User: The target is a peptidase C1A papain C-terminal domain-containing protein: VAITFCLPNGTCHYNPATRAATCSKFVELPYADEAALKDAVANIGPVSVAIDAKQPSFFLYRSGVYDDPRCTGDTNHAVLAIGYGTLDGKDFWLVKNSWGEYFGDKGYIRMSRNKGNHCGIASYGSYPQI

The starting nanobody is: QVQLQESGGGLVQAGGSLRLSCAASGSTLSNYRVGWYRQAPGKEREQVAGITSDGLTDYADSVKGRFTISRDNDTVYLQMNSLKPEDTAVYYCAALDESGGSFFGSRIYWGQGTQVTVSS

In silico complex, binder last:
Amino acid sequence: VAITFCLPNGTCHYNPATRAATCSKFVELPYADEAALKDAVANIGPVSVAIDAKQPSFFLYRSGVYDDPRCTGDTNHAVLAIGYGTLDGKDFWLVKNSWGEYFGDKGYIRMSRNKGNHCGIASYGSYPQI
Amino acid sequence: QVQLQESGGGLVQAGGSLRLSCAASGSTLSNYRVGWYRQAPGKEREQVAGITSDGLTDYADSVKGRFTISRDNDTVYLQMNSLKPEDTAVYYCAALDESGGSFFGSRIYWGQGTQVTVSS
């Protein structure tokens, strides 16, 4: 029995002794490009992103637009960017977190957008390609 | 899995102090960030203080200057001073494993809660 596997770039390796297999790949967005992330969220749908979630203030978020100057580009947590908007003149990403409904605003956080790739949110965006 | 137990709650007069403790069975908390949350009847649960595994702290505005979160390897504490009736709530600790430098695959563990009642 042989194994088919796919590399991250979507290239598949195929052992001729096996039955045909299928694979999928991810589209990776340009590094730290918030405009590209906005276009993907608007036109594709939810985008997997990585963020710096280690700042204690991240845990304390309840409402408004999260903006902590201590936040870095050293990403350590994967979340979903599902939307964007503006609240009281501050641009934000609507982010769905994986820590249950007691985190943030019923499981969501609005994170600063267009403010220097805050928390690294646009650094490593990806979505699956069918 | 990690089971968290809070202690130190009780009834106290306004202006008084209490110290809450959060400890884990089956593990230490040394690699965990820990938050103290509270929930008053009919209200949403809110985090009031947090501490990372390496000791960085932050506080909700409503408790800054009155509450202090601290830790040793096994236990996380919340010192609550100048207590007010609006601090009355069930207090929960919550822990998130941050070993390995990331939260991938991590879940939040919750304690059972300890009641704090501040009388006027």

Where do they meet?

Reply: The site includes the target's helical Pro56, Phe59 and Leu60, strand residues Asn76 to Ala78, and loop residues Lys54, Trp99 and Tyr102. All three CDRs and the framework touch it. Numbering is sequential along each chain, not an antibody scheme. All structures and outcomes here are computed, and only experiments could confirm them.

User: What does the first trial give, with binder edits Thr52 to Phe, Ser102 to Trp and Phe104 to Trp?

Reply: It ranks far worse, so the starting design remains the template, meaning the best so far. Thr52 originally rests on target Pro56, and Ser102 on target Asn76. The variant cannot be placed reliably, leaving the cause unclear.

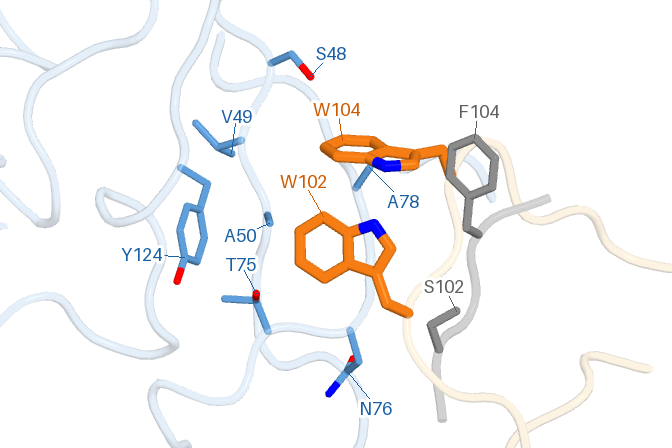
Ser102 to Trp and Phe104 to Trp near target Asn76 and Ala78, with old side chains gray, new ones orange and target residues blue. Throughout, dashed lines are the polar contacts of just the one model drawn; the description keeps to bonds found in a majority of the models.

User: And Gly50 to Gln, Asp58 to Glu and Glu98 to Lys?

Reply: These underperform badly in silico, with no dependable structure. In the template, Asp58 lies against target Pro56 and Leu60 and pairs with target Arg70. Longer side chains at 50 and 58 might crowd this area.

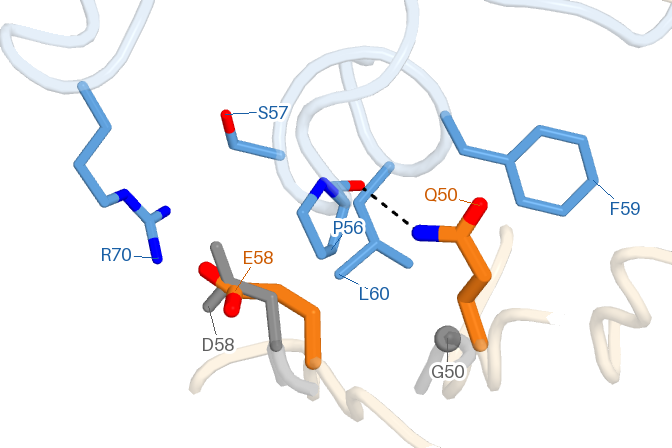
Asp58 to Glu and Gly50 to Gln near target Pro56, Leu60 and Arg70.

User: What about Arg33 to Met, Leu96 to Ile and Ser102 to Trp?

Reply: This trial ranks better, and all three edits enter the template. Met33 gives up arginine's hydrogen bond to the target's Lys54 backbone but still touches target Lys54 and Phe59; a neutral chain may suit that aromatic neighbour. Ile96 keeps target Phe59 and Trp99, and Trp102 keeps target Asn76. No single edit can take the credit.

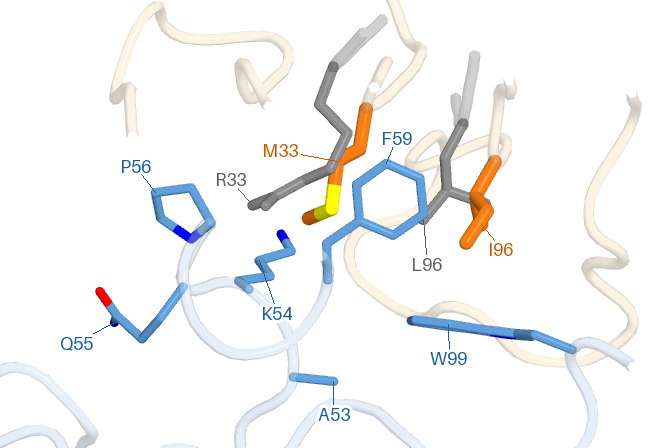
Arg33 to Met and Leu96 to Ile beside target Lys54, Phe59 and Trp99.

User: How do Thr52 to Phe, Tyr59 to Phe and Phe104 to Trp fare?

Reply: They rank worse. Phe52 spreads across target Lys54, Gln55 and Pro56, but the other new rings find little to touch. Binder Asp58 also loses its salt bridge to target Arg70, which may offset the added packing.

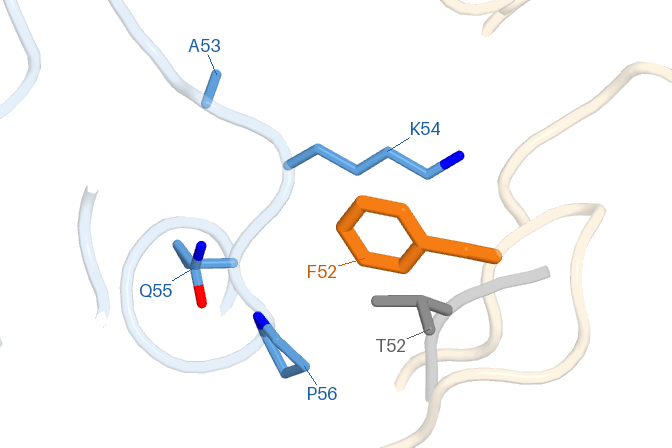
Thr52 to Phe beside target Lys54, Gln55 and Pro56.

User: And Thr52 to Phe, Asp58 to Ala and Phe104 to Trp?

Reply: This set outperforms the template by a wide margin in silico and replaces it. Phe52 lies on target Lys54 and Gln55, Trp104 reaches target Ala78, and Ala58 retains target Pro56 and Leu60 without the salt bridge. Binder Gln47 gains a hydrogen bond to the target's Phe59 backbone. Only positions 58 and 59 differ from the previous trial, suggesting that a small nonpolar residue suits this hydrophobic patch.

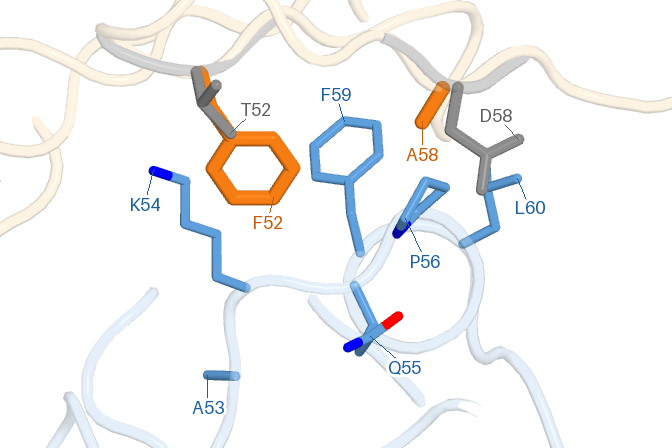
Asp58 to Ala and Thr52 to Phe near target Lys54, Pro56 and Leu60, with the old binder overlaid on the new pose.

User: What happens with Tyr59 to Ile, Gly105 to Ala and Ser106 to Lys?

Reply: The ranking is essentially unchanged, and the template stays. Binder positions 59 and 105 remain peripheral. Lys106 drops a backbone hydrogen bond to target Ser98, perhaps balanced by binder Phe103 reaching target Ser48, Val79 and Leu80.

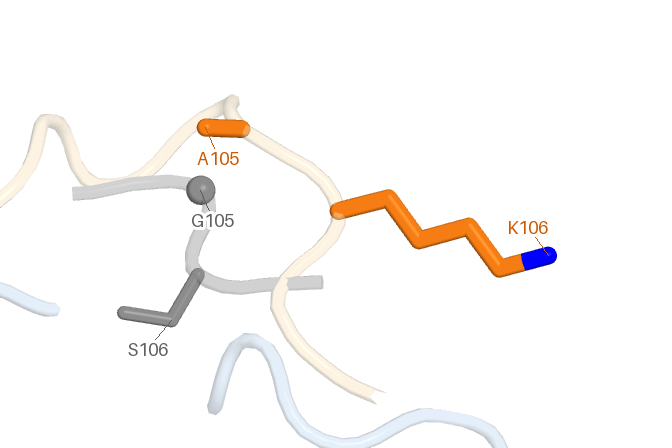
Ser106 to Lys and Gly105 to Ala, with the old binder overlaid on the new pose.

User: And with Tyr59 to Phe, Asp97 to Arg and Ile108 to Val?

Reply: That ranks better and becomes the template. The edited residues explain little: binder Phe59 grazes target Leu60, Arg97 has no lasting contact, and Val108 stays on target Trp99. The benefit may be indirect, since binder Glu98 now pairs with target Lys54 and Trp102 extends onto target Ala50 and His77, although Trp104 leaves target Ala78.

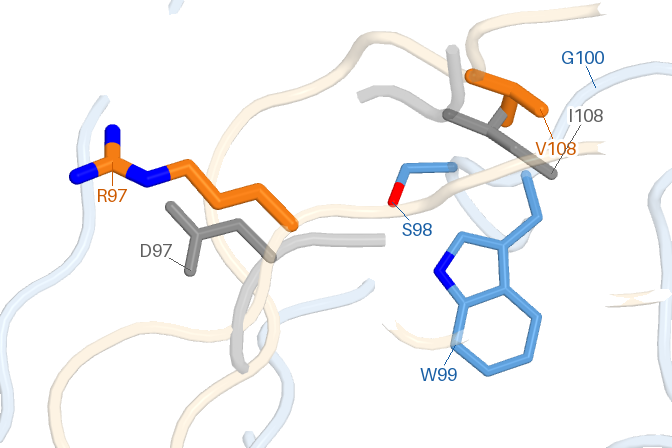
Ile108 to Val and Asp97 to Arg near target Ser98, Trp99 and Gly100.

User: What of Ile96 to Leu, Gly101 to Asp and Trp102 to Ser?

Reply: They rank about level, so the template holds. Ser102 surrenders tryptophan's broad packing, and binder Phe103 loses its backbone bond to target Asn76. Possibly in compensation, Leu96 adds target Phe59, while binder Arg97 and Glu98 form backbone hydrogen bonds to target Trp99 and His77.

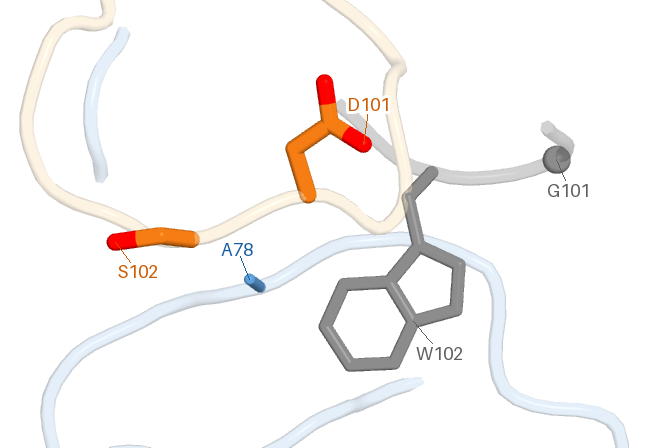
Trp102 to Ser and Gly101 to Asp near target Ala78, with the old binder overlaid on the new pose.

User: How about Met33 to Glu, Ala58 to Pro and Ile96 to Leu?

Reply: The result ranks far worse, with no trustworthy placement. Leu96 is tolerated in earlier designs, so suspicion falls on the others. Glu33 puts a charge where methionine meets target Phe59 and Trp99, and proline could distort the binder's backbone.

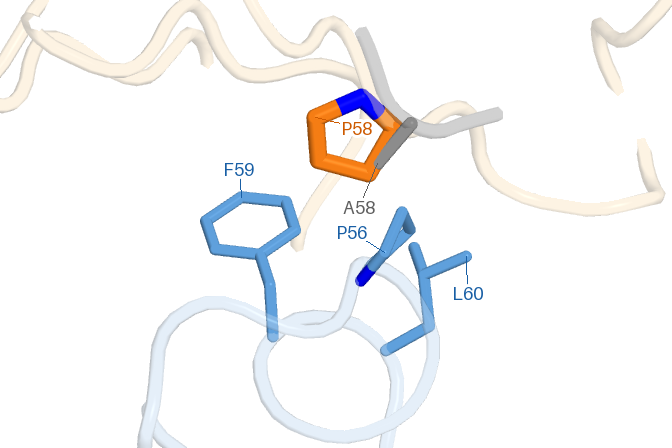
Ala58 to Pro beside target Pro56, Phe59 and Leu60.

User: And Ile96 to Lys, Trp102 to Leu and Phe103 to His?

Reply: In silico, this trial underperforms heavily. The binder shifts, and although Lys96 still touches target Trp99, positions 102 and 103 both disengage. The template's Phe103 nestles among target Ala53, Lys54, His77 and Trp99, a setting that may suit a smaller, more polar histidine poorly.

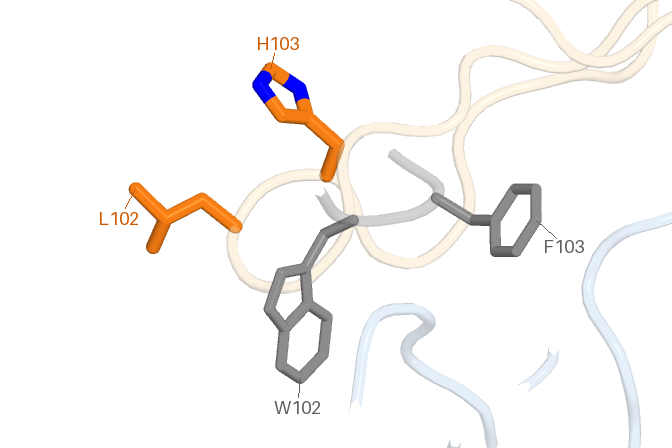
Trp102 to Leu and Phe103 to His, with the old binder overlaid on the new pose.

User: What do Thr57 to Lys, Gly101 to Glu and Trp102 to Tyr do?

Reply: They rank worse. Lys57 and Glu101 offer little contact. The pose moves, with binder Tyr102 touching target Leu7 and His77 and Phe103 leaving target Ala53, Lys54 and Trp99. Unseating that ring is a plausible cost.

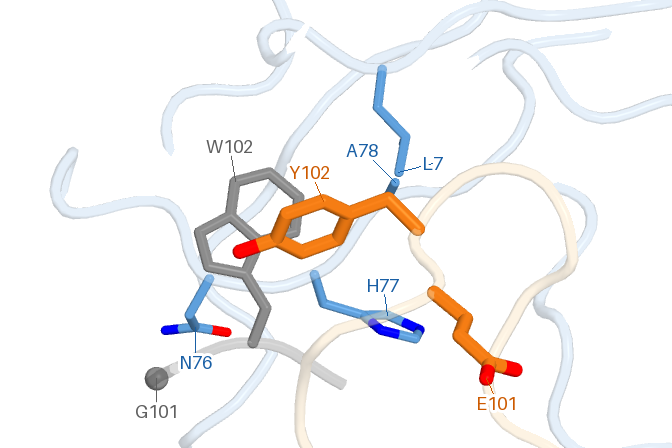
Trp102 to Tyr and Gly101 to Glu near target Leu7 and His77, with the old binder overlaid on the new pose.

User: And Glu98 to Trp, Gly101 to Tyr and Phe103 to His?

Reply: This variant underperforms in silico. Trp98 trades its salt bridge for packing on target Ala53, Lys54, Asn76 and Trp99, much of Phe103's former ground. That apparently falls short, as the binder repositions, His103 comes away and Trp102 loses much of its footing.

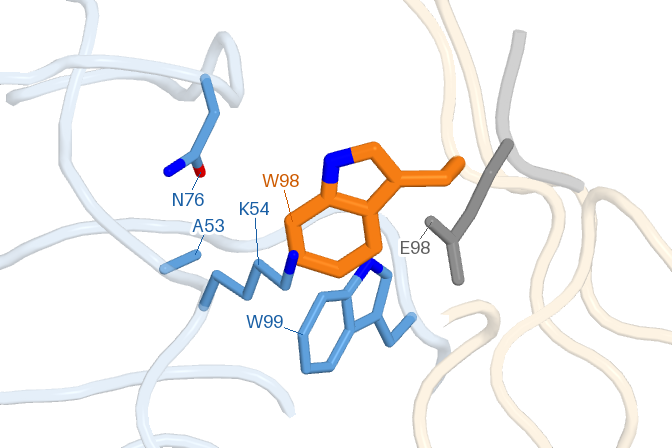
Glu98 to Trp among target Ala53, Lys54, Asn76 and Trp99.

User: Where do Leu56 to Arg, Ala58 to Asn and Phe103 to Lys land?

Reply: They rank far worse, and the complex is too uncertain to read. Each swaps a nonpolar contact residue for a polar or charged one, probably a poor match for target Pro56, Leu60 and Trp99.

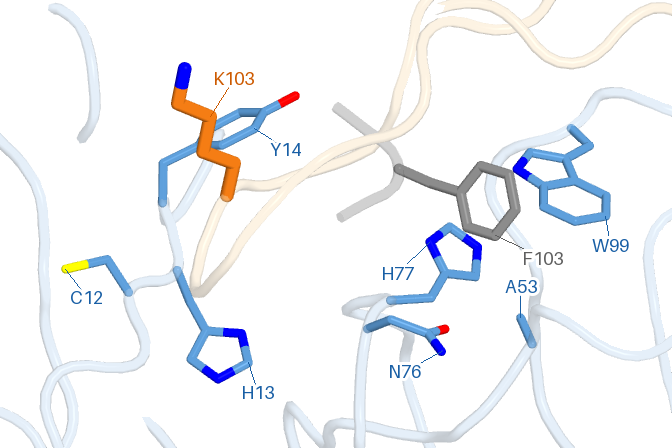
Phe103 to Lys near target His77 and Trp99, with the variant overlaid on the earlier pose.

User: What about Trp102 to Met, Phe103 to Leu and Ser106 to Phe?

Reply: The combination ranks worse. Leu103 preserves phenylalanine's partners, and Phe106 gains a backbone hydrogen bond to target Ser98, but Met102 holds only target Asn76. The aliphatic replacements may cover this surface less fully than rings.

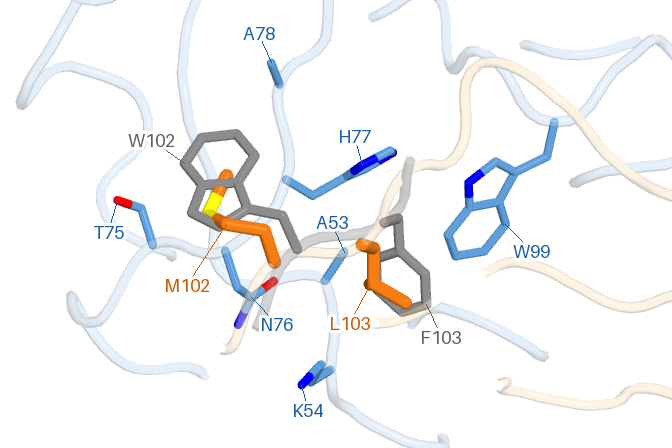
Phe103 to Leu and Trp102 to Met near target Asn76, His77 and Trp99.

User: And Phe52 to Arg, Ile96 to Tyr and Gly101 to Asn?

Reply: These underperform sharply in silico, which the contacts do not readily explain. Arg52 and Asn101 gain hydrogen bonds with target Lys54, and Tyr96 adds target Phe59, while contacts with target Gln55 and Ala50 lapse. Arginine's charge beside lysine, or tyrosine's bulk, could be unfavorable.

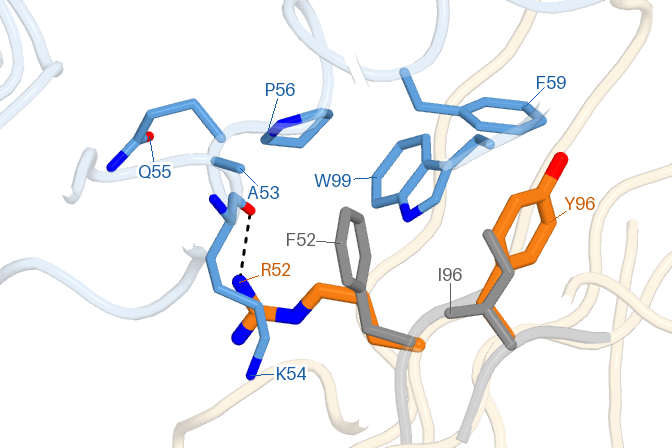
Phe52 to Arg and Ile96 to Tyr near target Lys54, Phe59 and Trp99.

User: How do Met33 to Ile, Gly105 to Leu and Ser106 to Gln compare?

Reply: They rank worse than the template. Ile33 keeps target Phe59 and Trp99, Gln106 meets target Ser98, and Leu105 finds no partner. The loss may reflect a shift that pulls binder Tyr37 off target Phe59 and breaks Gln47's hydrogen bond to target Tyr61.

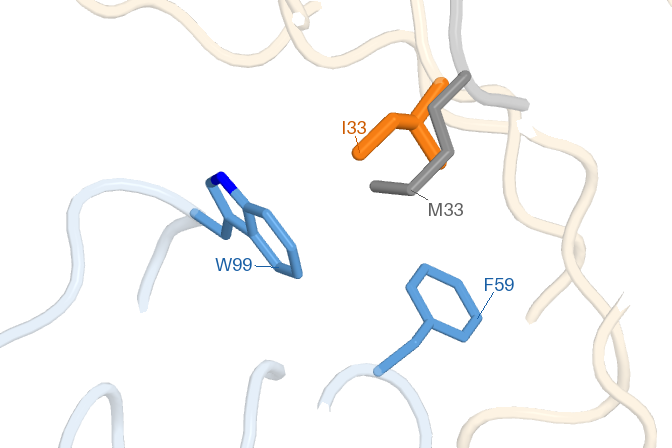
Met33 to Ile beside target Phe59 and Trp99.

User: And Leu56 to Arg, Phe59 to Tyr and Ile96 to Tyr?

Reply: That trial ranks far worse. Position 56 leaves target Pro56 for Lys54, and the binder moves, lifting Trp102 off target Thr75, Asn76 and His77. Tyr96 still touches target Trp99, but both designs carrying it fall steeply, hinting that it is too bulky.

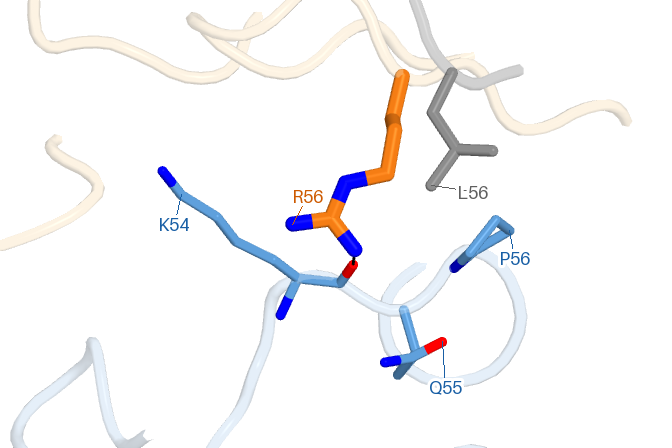
Leu56 to Arg near target Lys54, Gln55 and Pro56.

User: Which design is best overall?

Reply: The template from the seventh trial, which ranks far better than the start and has a confidently predicted interface. It carries Met33, Phe52, Ala58, Phe59, Ile96, Arg97, Trp102, Trp104 and Val108: QVQLQESGGGLVQAGGSLRLSCAASGSTLSNYMVGWYRQAPGKEREQVAGIFSDGLTAFADSVKGRFTISRDNDTVYLQMNSLKPEDTAVYYCAAIRESGGWFWGSRVYWGQGTQVTVSS

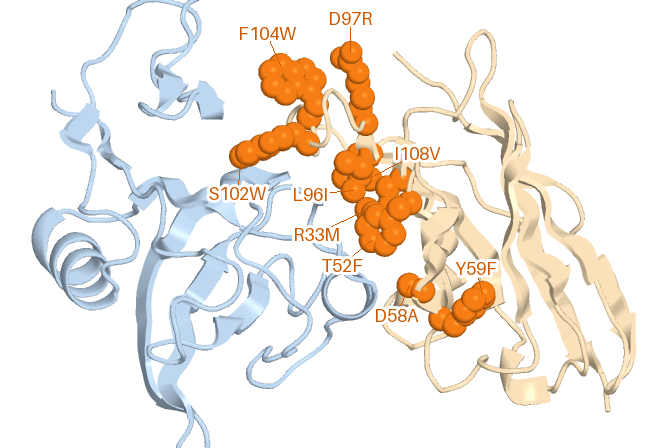
The final complex, with the target pale blue, the binder pale orange and side chains changed from the start as orange spheres.

User: What does this target want from a binder?

Reply: The predictions favor moderately sized nonpolar residues against target Phe59 and Trp99, supplied by binder Met33, Ile96 and Val108. Along target Lys54 to Leu60, they favor an aromatic Phe52, a nonpolar Leu56 and a small Ala58. In CDR3, Phe103 sits by target His77 and Trp99 with a backbone bond to target Asn76, while Trp102 covers the neighbouring surface, though one serine variant keeps pace.

Around this core, binder Glu44, Glu46 and Glu98 pair with target Lys106, Arg62 and Lys54. Framework Tyr37, Arg45 and Trp110 meet target Tyr102, and Gln47 bonds to the target's backbone.

The predictions disfavor charge at binder positions 33, 52 and 56, lysine or tyrosine at 96, and histidine or lysine at 103. Because the edits come in groups, each of these preferences is an inference.